# Reading the interface of a nanobody on a UPAR/Ly6 domain

The target is a UPAR/Ly6 domain-containing protein from Cervidae, the deer family.

Target sequence: MILLPIVLMTLECFQCYRVNASGVCESRGGTCQTKENQQCFLRKIYEGGKLSYGHQGCSQLCIPMKLFNLNITVEYKCCQDSPLCNKF

Starting nanobody, which serves as the baseline: QVQLVESGGGLVQAGGSLRLSCAASGRVSRIFETGWFRQAQGKEREFVATIFYIGDITYYTNSVKGRFTISRDDATNTVYLQMNSLKPEDTAIYYCAAEADSDDDDDEDGDLSEYWGQGTQVTVSS

In silico complex, binder last:
């Protein structure tokens, strides 16, 4: 009999290729399950200081940060504390 | 969909330089981010550097900041990691990874997926 590590092996996340500025998924939305070393992520893209769109999903590439250049800001949230924690 | 191939690794003396390449093929117009990770023998894989294609915004782990530069060439669909002032501690297998649209169909955007290369060895001798 194998005891499963209960909630610590995978996490359900929102998955959306394109979330609009109002927080609505304009693509085929859904969920994903995190795999080895993945977290839920939420990425918000600001253009000219105005929220333009975002992404949600599961990623091993997620590094929590906020980055700037002249006209673009990327806010990157990573979480693994609860299911669907990457709500827009 | 997207395939990534690393190249440019090798053996170099401390203080030397190498440039790694990550060439993307397949559905390359839908890549949003490419980054470099490394794994030294007996250690966990760690983040090195990343570039977001929107705005070419870059970010580096502290141990490589000022020594490594990530860049991309849109014409060749290649991301580079220029590694200067190399130290023995930089010895590792270097992997590139990209986040891109996984949808095979042309009619709608799909899910975001991660793609990984097979790695290229960098060895820095003292």

Nobody has measured binding here: every structure and every effect described below is computed by a structure prediction model.

## CDR2 and the base of CDR3

Does G55D + Y59F give this binder better predicted affinity for the target than the baseline has? Both positions lie in CDR2, the second binding loop (residues are numbered straight along each chain). In the baseline, the backbone of G55 hydrogen-bonds to the target's N69, while Y59 rests against M65 and L67.

No, the model predicts poorer affinity, so the baseline stays. D55 has no steady target contact, and the binder shifts in its pose. F59 now lies against L67, F68, N69, I72 and V74. A charged side chain probably suits this largely oily patch badly, but the two mutations are not separated here.

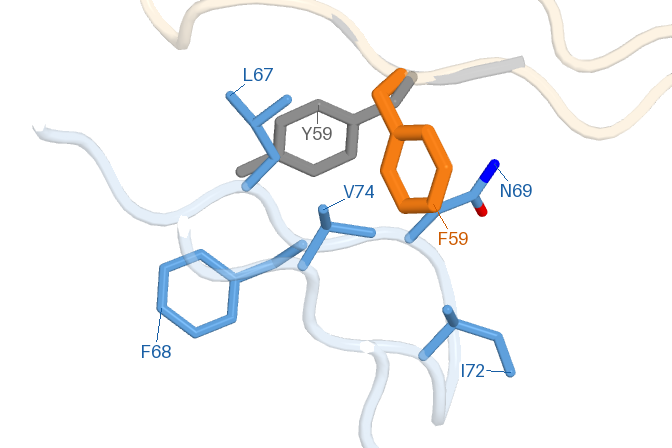
Y59F with the old binder laid onto the new pose, showing the old side chain in gray, the new one in orange and target residues L67, F68, N69, I72 and V74 in blue. In every panel, a dashed line is a polar contact in that particular model; some don't hold up in repeat predictions, and the text doesn't count them.

How does E114Y change predicted affinity for the target? E114 sits late in CDR3, the third binding loop. Its side chain hydrogen-bonds to the target's Q38 and S59 and to the backbone of Q60 and L61, and it also lies against S59, Q60 and L61.

It probably lowers it, and by a large margin; the baseline is kept. The model cannot place Y114 with confidence. Tyrosine is bulkier than glutamate and carries no charge, so it is probably a poor substitute in a spot this rich in hydrogen bonds.

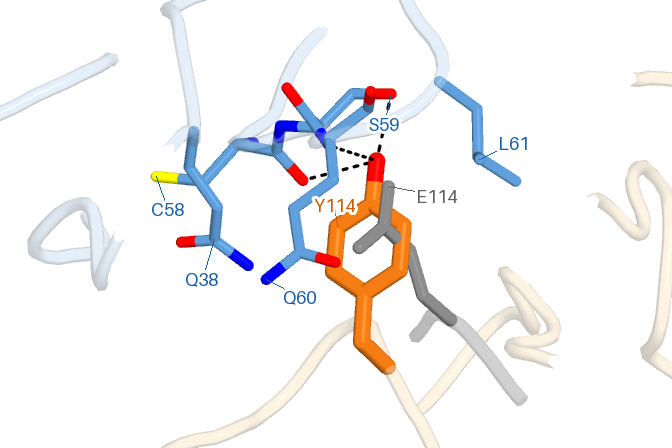
E114Y beside target residues Q38, C58, S59, Q60 and L61.

Is the T58V mutant worth synthesizing if the goal is tighter predicted binding? T58 is in CDR2, where it just grazes the target's L67.

Probably not; predicted binding looks unchanged, and the baseline carries on. V58 grazes L67 just as lightly. Elsewhere, the binder's D109 and D111 lose their contacts with Y17 and Q15. A residue with so little contact probably has little to offer through a swap of similar size.

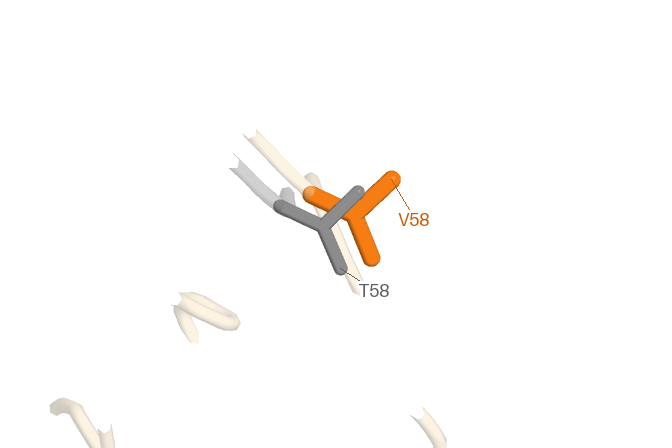
T58V, with no target residue close enough to be drawn.

True or false: compared with the baseline, E99M changes predicted binding to the target very little? E99 belongs to CDR3 and forms a salt bridge with the target's R43.

False; binding is predicted to deteriorate, and E99 remains. M99 has no reliable position in the model. Methionine has no charge, so it cannot replace the salt bridge to R43, which is the likely reason for the loss.

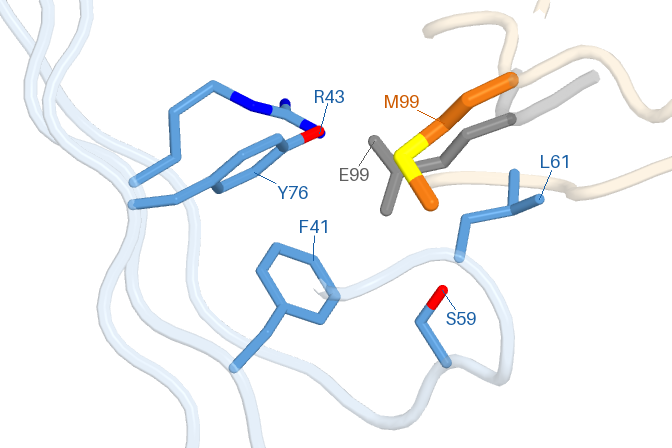
E99M beside target residues F41, R43, S59, L61 and Y76.

## CDR1 and the residues around it

Is F32I + Y59W an upgrade over the baseline for predicted binding? F32, in CDR1, the first binding loop, lies against the target's Y17. Y59, in CDR2, covers M65 and L67.

No, the model calls it a sideways move, and neither mutation is adopted. I32 makes slight contact with R43 and H55, while W59 keeps both M65 and L67. Both new residues are hydrophobic, which may be why the pair is tolerated, though one could be masking the other.

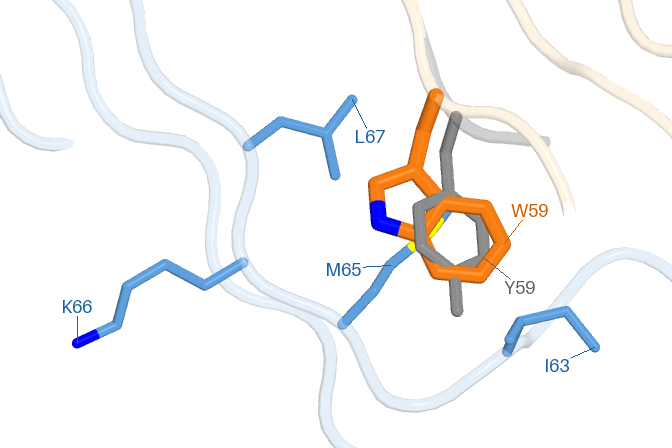
Y59W beside target residues I63, M65, K66 and L67.

Does R30G give this binder better predicted affinity than the baseline has? R30 is in CDR1 and has no steady contact with the target.

No, poorer affinity is predicted, so R30 stays. G30 has no steady contact either. Over in CDR3, D101 gains a hydrogen bond to the target's Y17 while D109 lets go of the same residue. These contacts do not explain the drop.

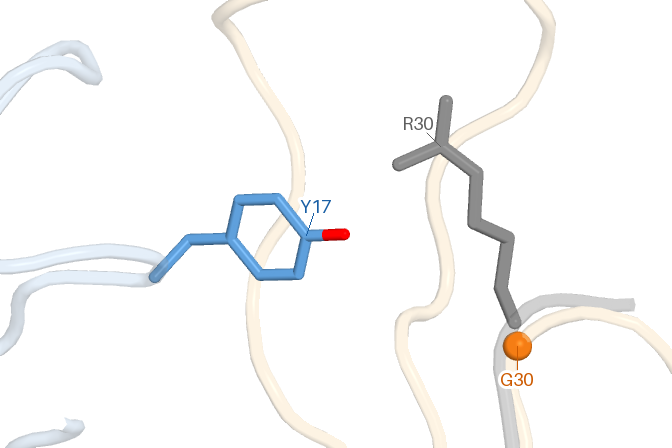
R30G beside target residue Y17.

How does F32A + G55S change predicted affinity for the target? F32 in CDR1 sits on the target's Y17, and the backbone of G55 in CDR2 hydrogen-bonds to N69.

It probably lowers it, and steeply; the baseline is unchanged. Neither A32 nor S55 is placed with confidence. Alanine offers Y17 far less surface than phenylalanine does, which may contribute, but this mutant cannot show which mutation does the damage.

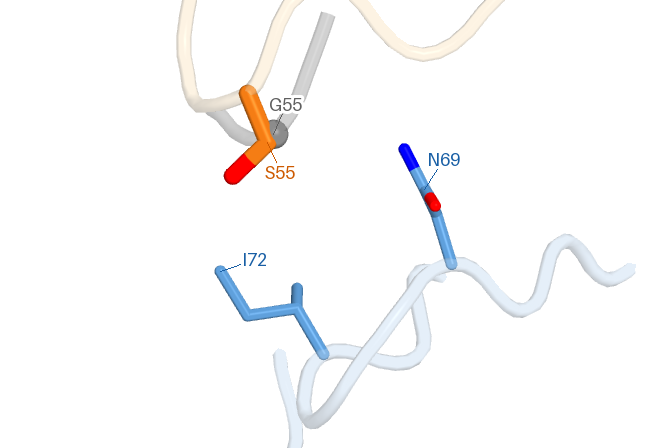
G55S beside target residues N69 and I72.

Is the F32S + D111L + E114Y mutant worth synthesizing for tighter predicted binding? F32 in CDR1 touches the target's Y17. In CDR3, D111 touches Q15, and E114 holds its hydrogen bonds to Q38, S59 and the backbone of Q60 and L61.

No, it is predicted to bind much worse, and the baseline holds. None of the three new side chains settles into a trustworthy position. E114Y is already predicted to be very harmful alone, so it could account for much of this; the other two mutations cannot be judged from here.

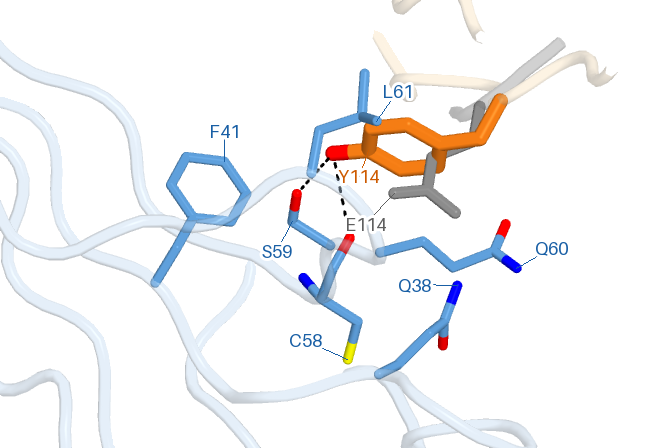
E114Y beside target residues Q38, F41, C58, S59, Q60 and L61.

## The middle of CDR2

True or false: compared with the baseline, F52M changes predicted binding very little? F52 lies in CDR2 against a broad set of target residues: R43, M65, L67, V74 and Y76.

True, according to the model, and F52 is retained. M52 still covers R43, V74 and Y76 but gives up M65 and L67. Methionine is also hydrophobic, which probably lets it stand in for phenylalanine here.

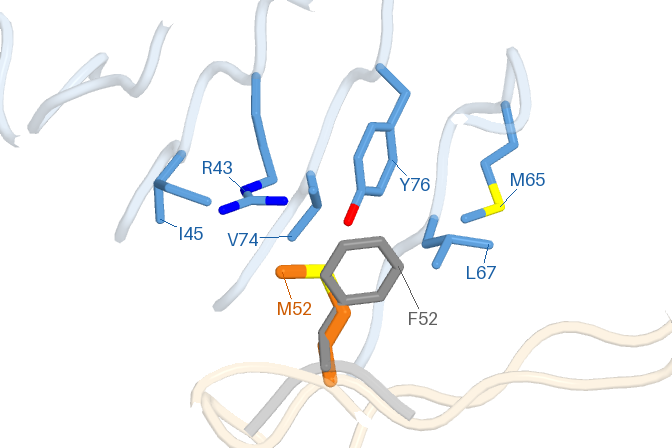
F52M beside target residues R43, I45, M65, L67, V74 and Y76.

Is G55L an upgrade over the baseline for predicted binding? G55, in CDR2, has no side chain of its own and meets the target's N69 through a backbone hydrogen bond.

No, it is a predicted downgrade, and glycine stays. The model is unsure where L55 goes. The likeliest reading is that a side chain of this size is unwelcome at this point in the loop.

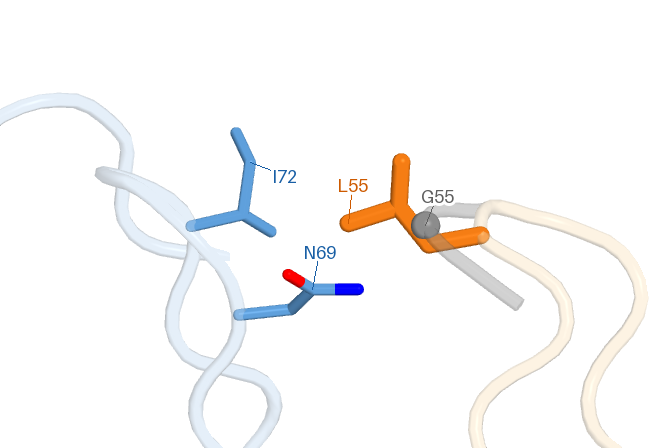
G55L beside target residues N69 and I72.

Does F52W give this binder better predicted affinity than the baseline has? F52 in CDR2 contacts the target's R43, M65, L67, V74 and Y76.

Yes, better affinity is predicted, and W52 joins the baseline. W52 lies against R43, I45 and V74. F32 moves from Y17 to R43, D109 also leaves Y17, and G55 loses its backbone bond to N69. Tryptophan keeps the site hydrophobic, but with contacts both won and lost, the contacts alone do not explain why it comes out ahead.

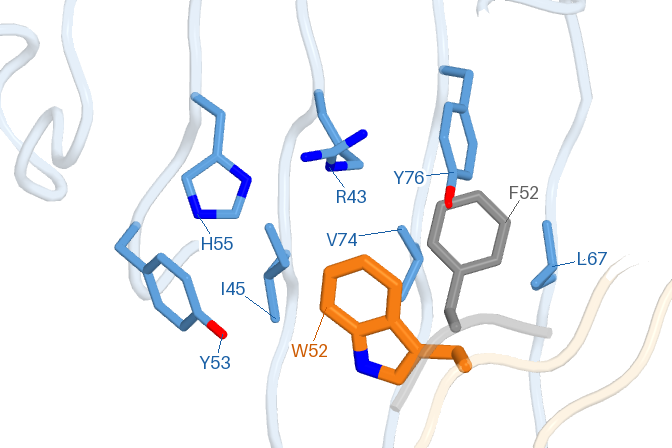
F52W beside target residues R43, I45, Y53, H55, L67, V74 and Y76.

## The tip of CDR3 and its CDR2 neighbors

How does G110R + D111V change predicted affinity for the target? The two residues are adjacent near the tip of CDR3, and in the current baseline each merely grazes the target's Y17.

It probably raises it, so R110 and V111 are both carried forward. R110 hydrogen-bonds to Y17 and lies against it, while V111 still grazes it. Next door, E108 pairs backbone to backbone with the target's R28, and D109 forms a salt bridge with R28. Arginine supplies a long polar side chain where glycine has none, which may help, though the two mutations are untested apart.

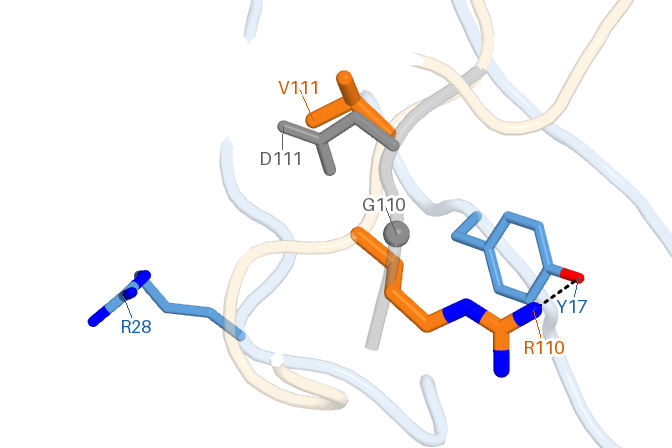
G110R and D111V beside target residues Y17 and R28.

Is the I57L + V111D mutant worth synthesizing for tighter predicted binding? I57 in CDR2 covers the target's L67, F68, N69 and I72, while V111 in CDR3 brushes Y17.

Probably not; predicted binding looks unchanged, and I57 and V111 stay. L57 touches the same four residues, as expected from a side chain of equal size and similar oiliness. D111 gains a hydrogen bond to Q15, yet that brings no visible benefit to the pair.

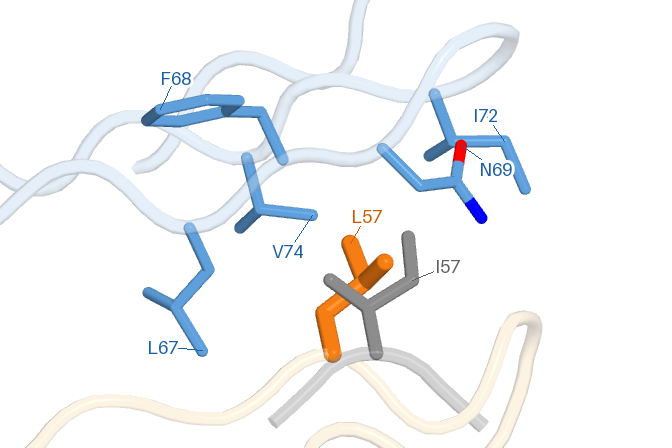
I57L beside target residues L67, F68, N69, I72 and V74.

True or false: compared with the baseline, G55S changes predicted binding very little? In the current baseline, G55 in CDR2 comes only lightly near the target's N69.

False; binding is predicted to deteriorate badly, and the glycine is kept. S55 makes light contact with N69 and I72, and E114 even gains hydrogen bonds to Q38 and the backbone of L61. The contacts therefore do not explain the fall. It does suggest that even a small side chain is costly here.

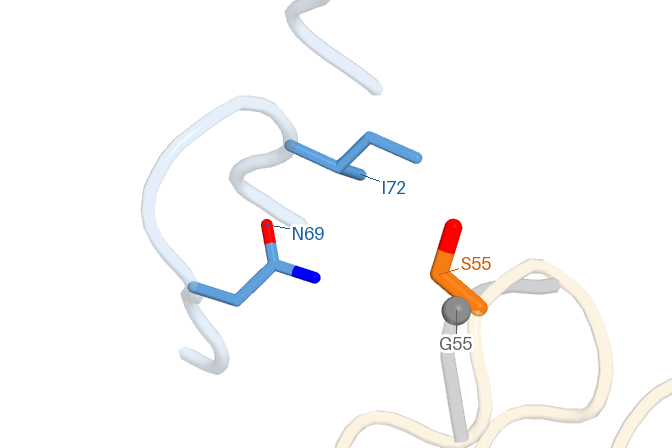
G55S beside target residues N69 and I72.

Is W52L + I57L + A98N an upgrade over the baseline for predicted binding? In CDR2, W52 lies against the target's R43, I45 and V74, and I57 against L67, F68, N69 and I72. In CDR3, A98 skims L61.

Yes, it is a predicted upgrade, and all three mutations enter the baseline. L52 turns to L67, V74 and Y76; L57 keeps L67, F68 and N69; N98 still skims L61. Y59 adds I63 and V111 adds Q15, while R110 loses its hydrogen bond to Y17. Leucine probably suits the oily patch, but the gain belongs to the trio, not to any one member.

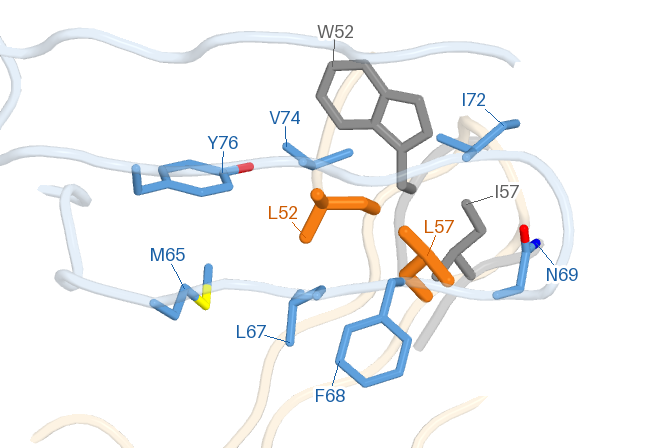
W52L and I57L beside target residues M65, L67, F68, N69, I72, V74 and Y76.

## Where CDR2 and CDR3 share the target

Does V111T give this binder better predicted affinity than the baseline has? V111, near the tip of CDR3, now lies against the target's Q15.

No, about equal affinity is predicted, so V111 remains. T111 leaves Q15 and grazes Y17, and E108 eases off R28. Threonine is close to valine in size, which may be why the exchange costs so little.

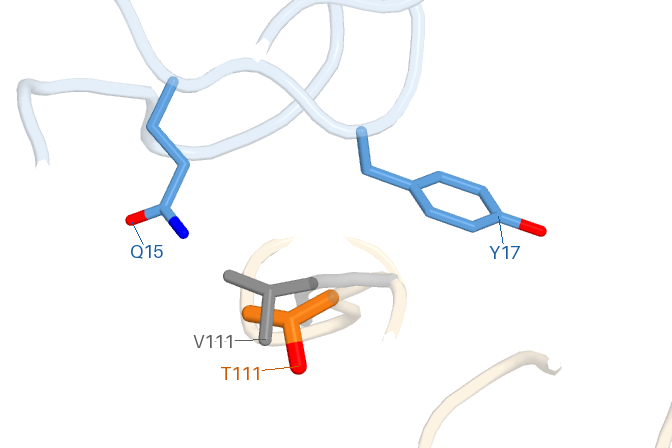
V111T beside target residues Q15 and Y17.

How does L57G + E99D change predicted affinity for the target? L57 in CDR2 covers the target's L67, F68 and N69, and E99 in CDR3 holds its salt bridge with R43.

It probably lowers it drastically; both original residues stay. G57 barely reaches L67 and N69, whereas D99 preserves the salt bridge. The lost hydrophobic side chain at 57 is the more visible change and a plausible cause, but the mutations are not tested separately.

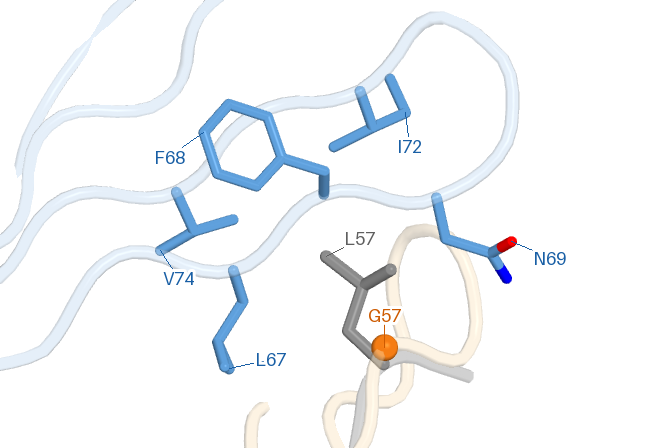
L57G beside target residues L67, F68, N69, I72 and V74.

Is the N98R + R110K mutant worth synthesizing for tighter predicted binding? Both are CDR3 residues: N98 skims the target's L61, and R110 lies along Y17.

Probably not; predicted binding looks unchanged, and N98 and R110 are kept. R98 still skims L61 and K110 still lies along Y17. Lysine preserves the positive charge and much of the length of arginine, which probably explains its easy fit. G55 regains its backbone bond to N69, with no overall benefit.

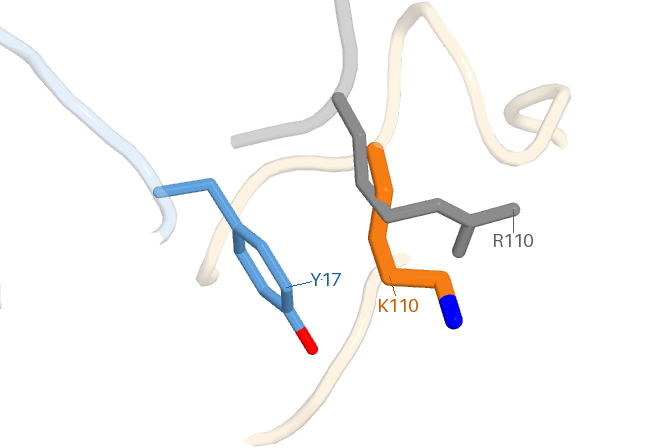
R110K beside target residue Y17.

True or false: compared with the baseline, L57N + D109G changes predicted binding very little? L57 in CDR2 covers the target's L67, F68 and N69, and D109 in CDR3 forms a salt bridge with R28.

False; binding is predicted to deteriorate severely, and neither mutation is accepted. N57 holds on to L67 alone, and G109 barely meets R28. A polar side chain on the oily patch and a missing charge opposite R28 could each hurt, and this mutant cannot apportion the blame.

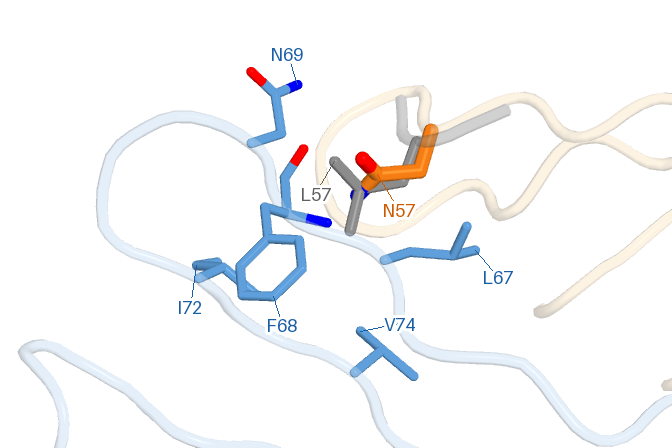
L57N beside target residues L67, F68, N69, I72 and V74.

## The whole complex

The last baseline is the overall best. It differs from the start by F52L, I57L, A98N, G110R and D111V, and its predicted binding is far better.

Final nanobody: QVQLVESGGGLVQAGGSLRLSCAASGRVSRIFETGWFRQAQGKEREFVATILYIGDLTYYTNSVKGRFTISRDDATNTVYLQMNSLKPEDTAIYYCANEADSDDDDDEDRVLSEYWGQGTQVTVSS

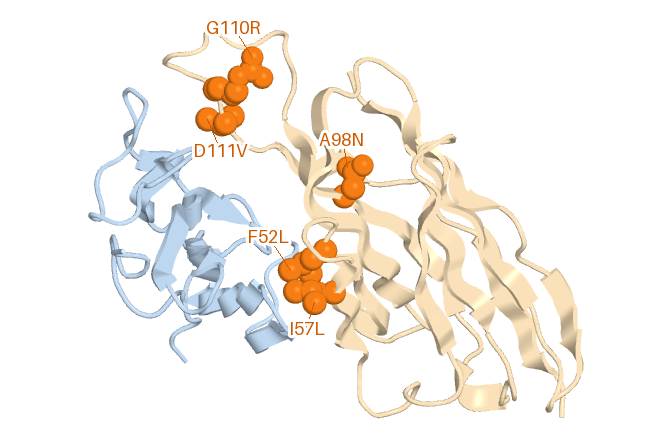
The whole final complex, with the target in pale blue, the binder in pale orange and the side chains that differ from the start as orange spheres.

## What this target wants from a binder

The predictions favor an oily CDR2 facing the target's M65, L67, F68, I72 and V74. Position 52 accepts phenylalanine, methionine, tryptophan or, as part of a trio, leucine, so hydrophobic character seems to matter more than exact shape. Position 57 does well with isoleucine or leucine; glycine and asparagine both accompany severe losses, though each arrives with a second mutation. Y59 also serves this patch, and its replacements are never tested alone.

Position 55 is best left as glycine. Leucine and serine are each predicted to hurt on their own, and aspartate appears in a weaker pair. The backbone bond to N69 comes and goes among the better designs, so it is unlikely to be the whole story.

In CDR3, the predictions favor acids facing the target's polar and positive residues. E99 pairs with R43, and an uncharged methionine there is costly; aspartate keeps the bridge, but its own effect is unresolved. E114 serves S59 and the backbone nearby, and tyrosine is a replacement to avoid. D109 pairs with R28, and keeping it is the cautious choice, though its loss is never isolated.

At the CDR3 tip, a long, positively charged side chain at 110 seems to suit Y17, though it is never tested alone, while 111 appears to tolerate valine, threonine or aspartate. In CDR1, F32 has no clear verdict, and R30 is worth keeping even though its contacts do not say why.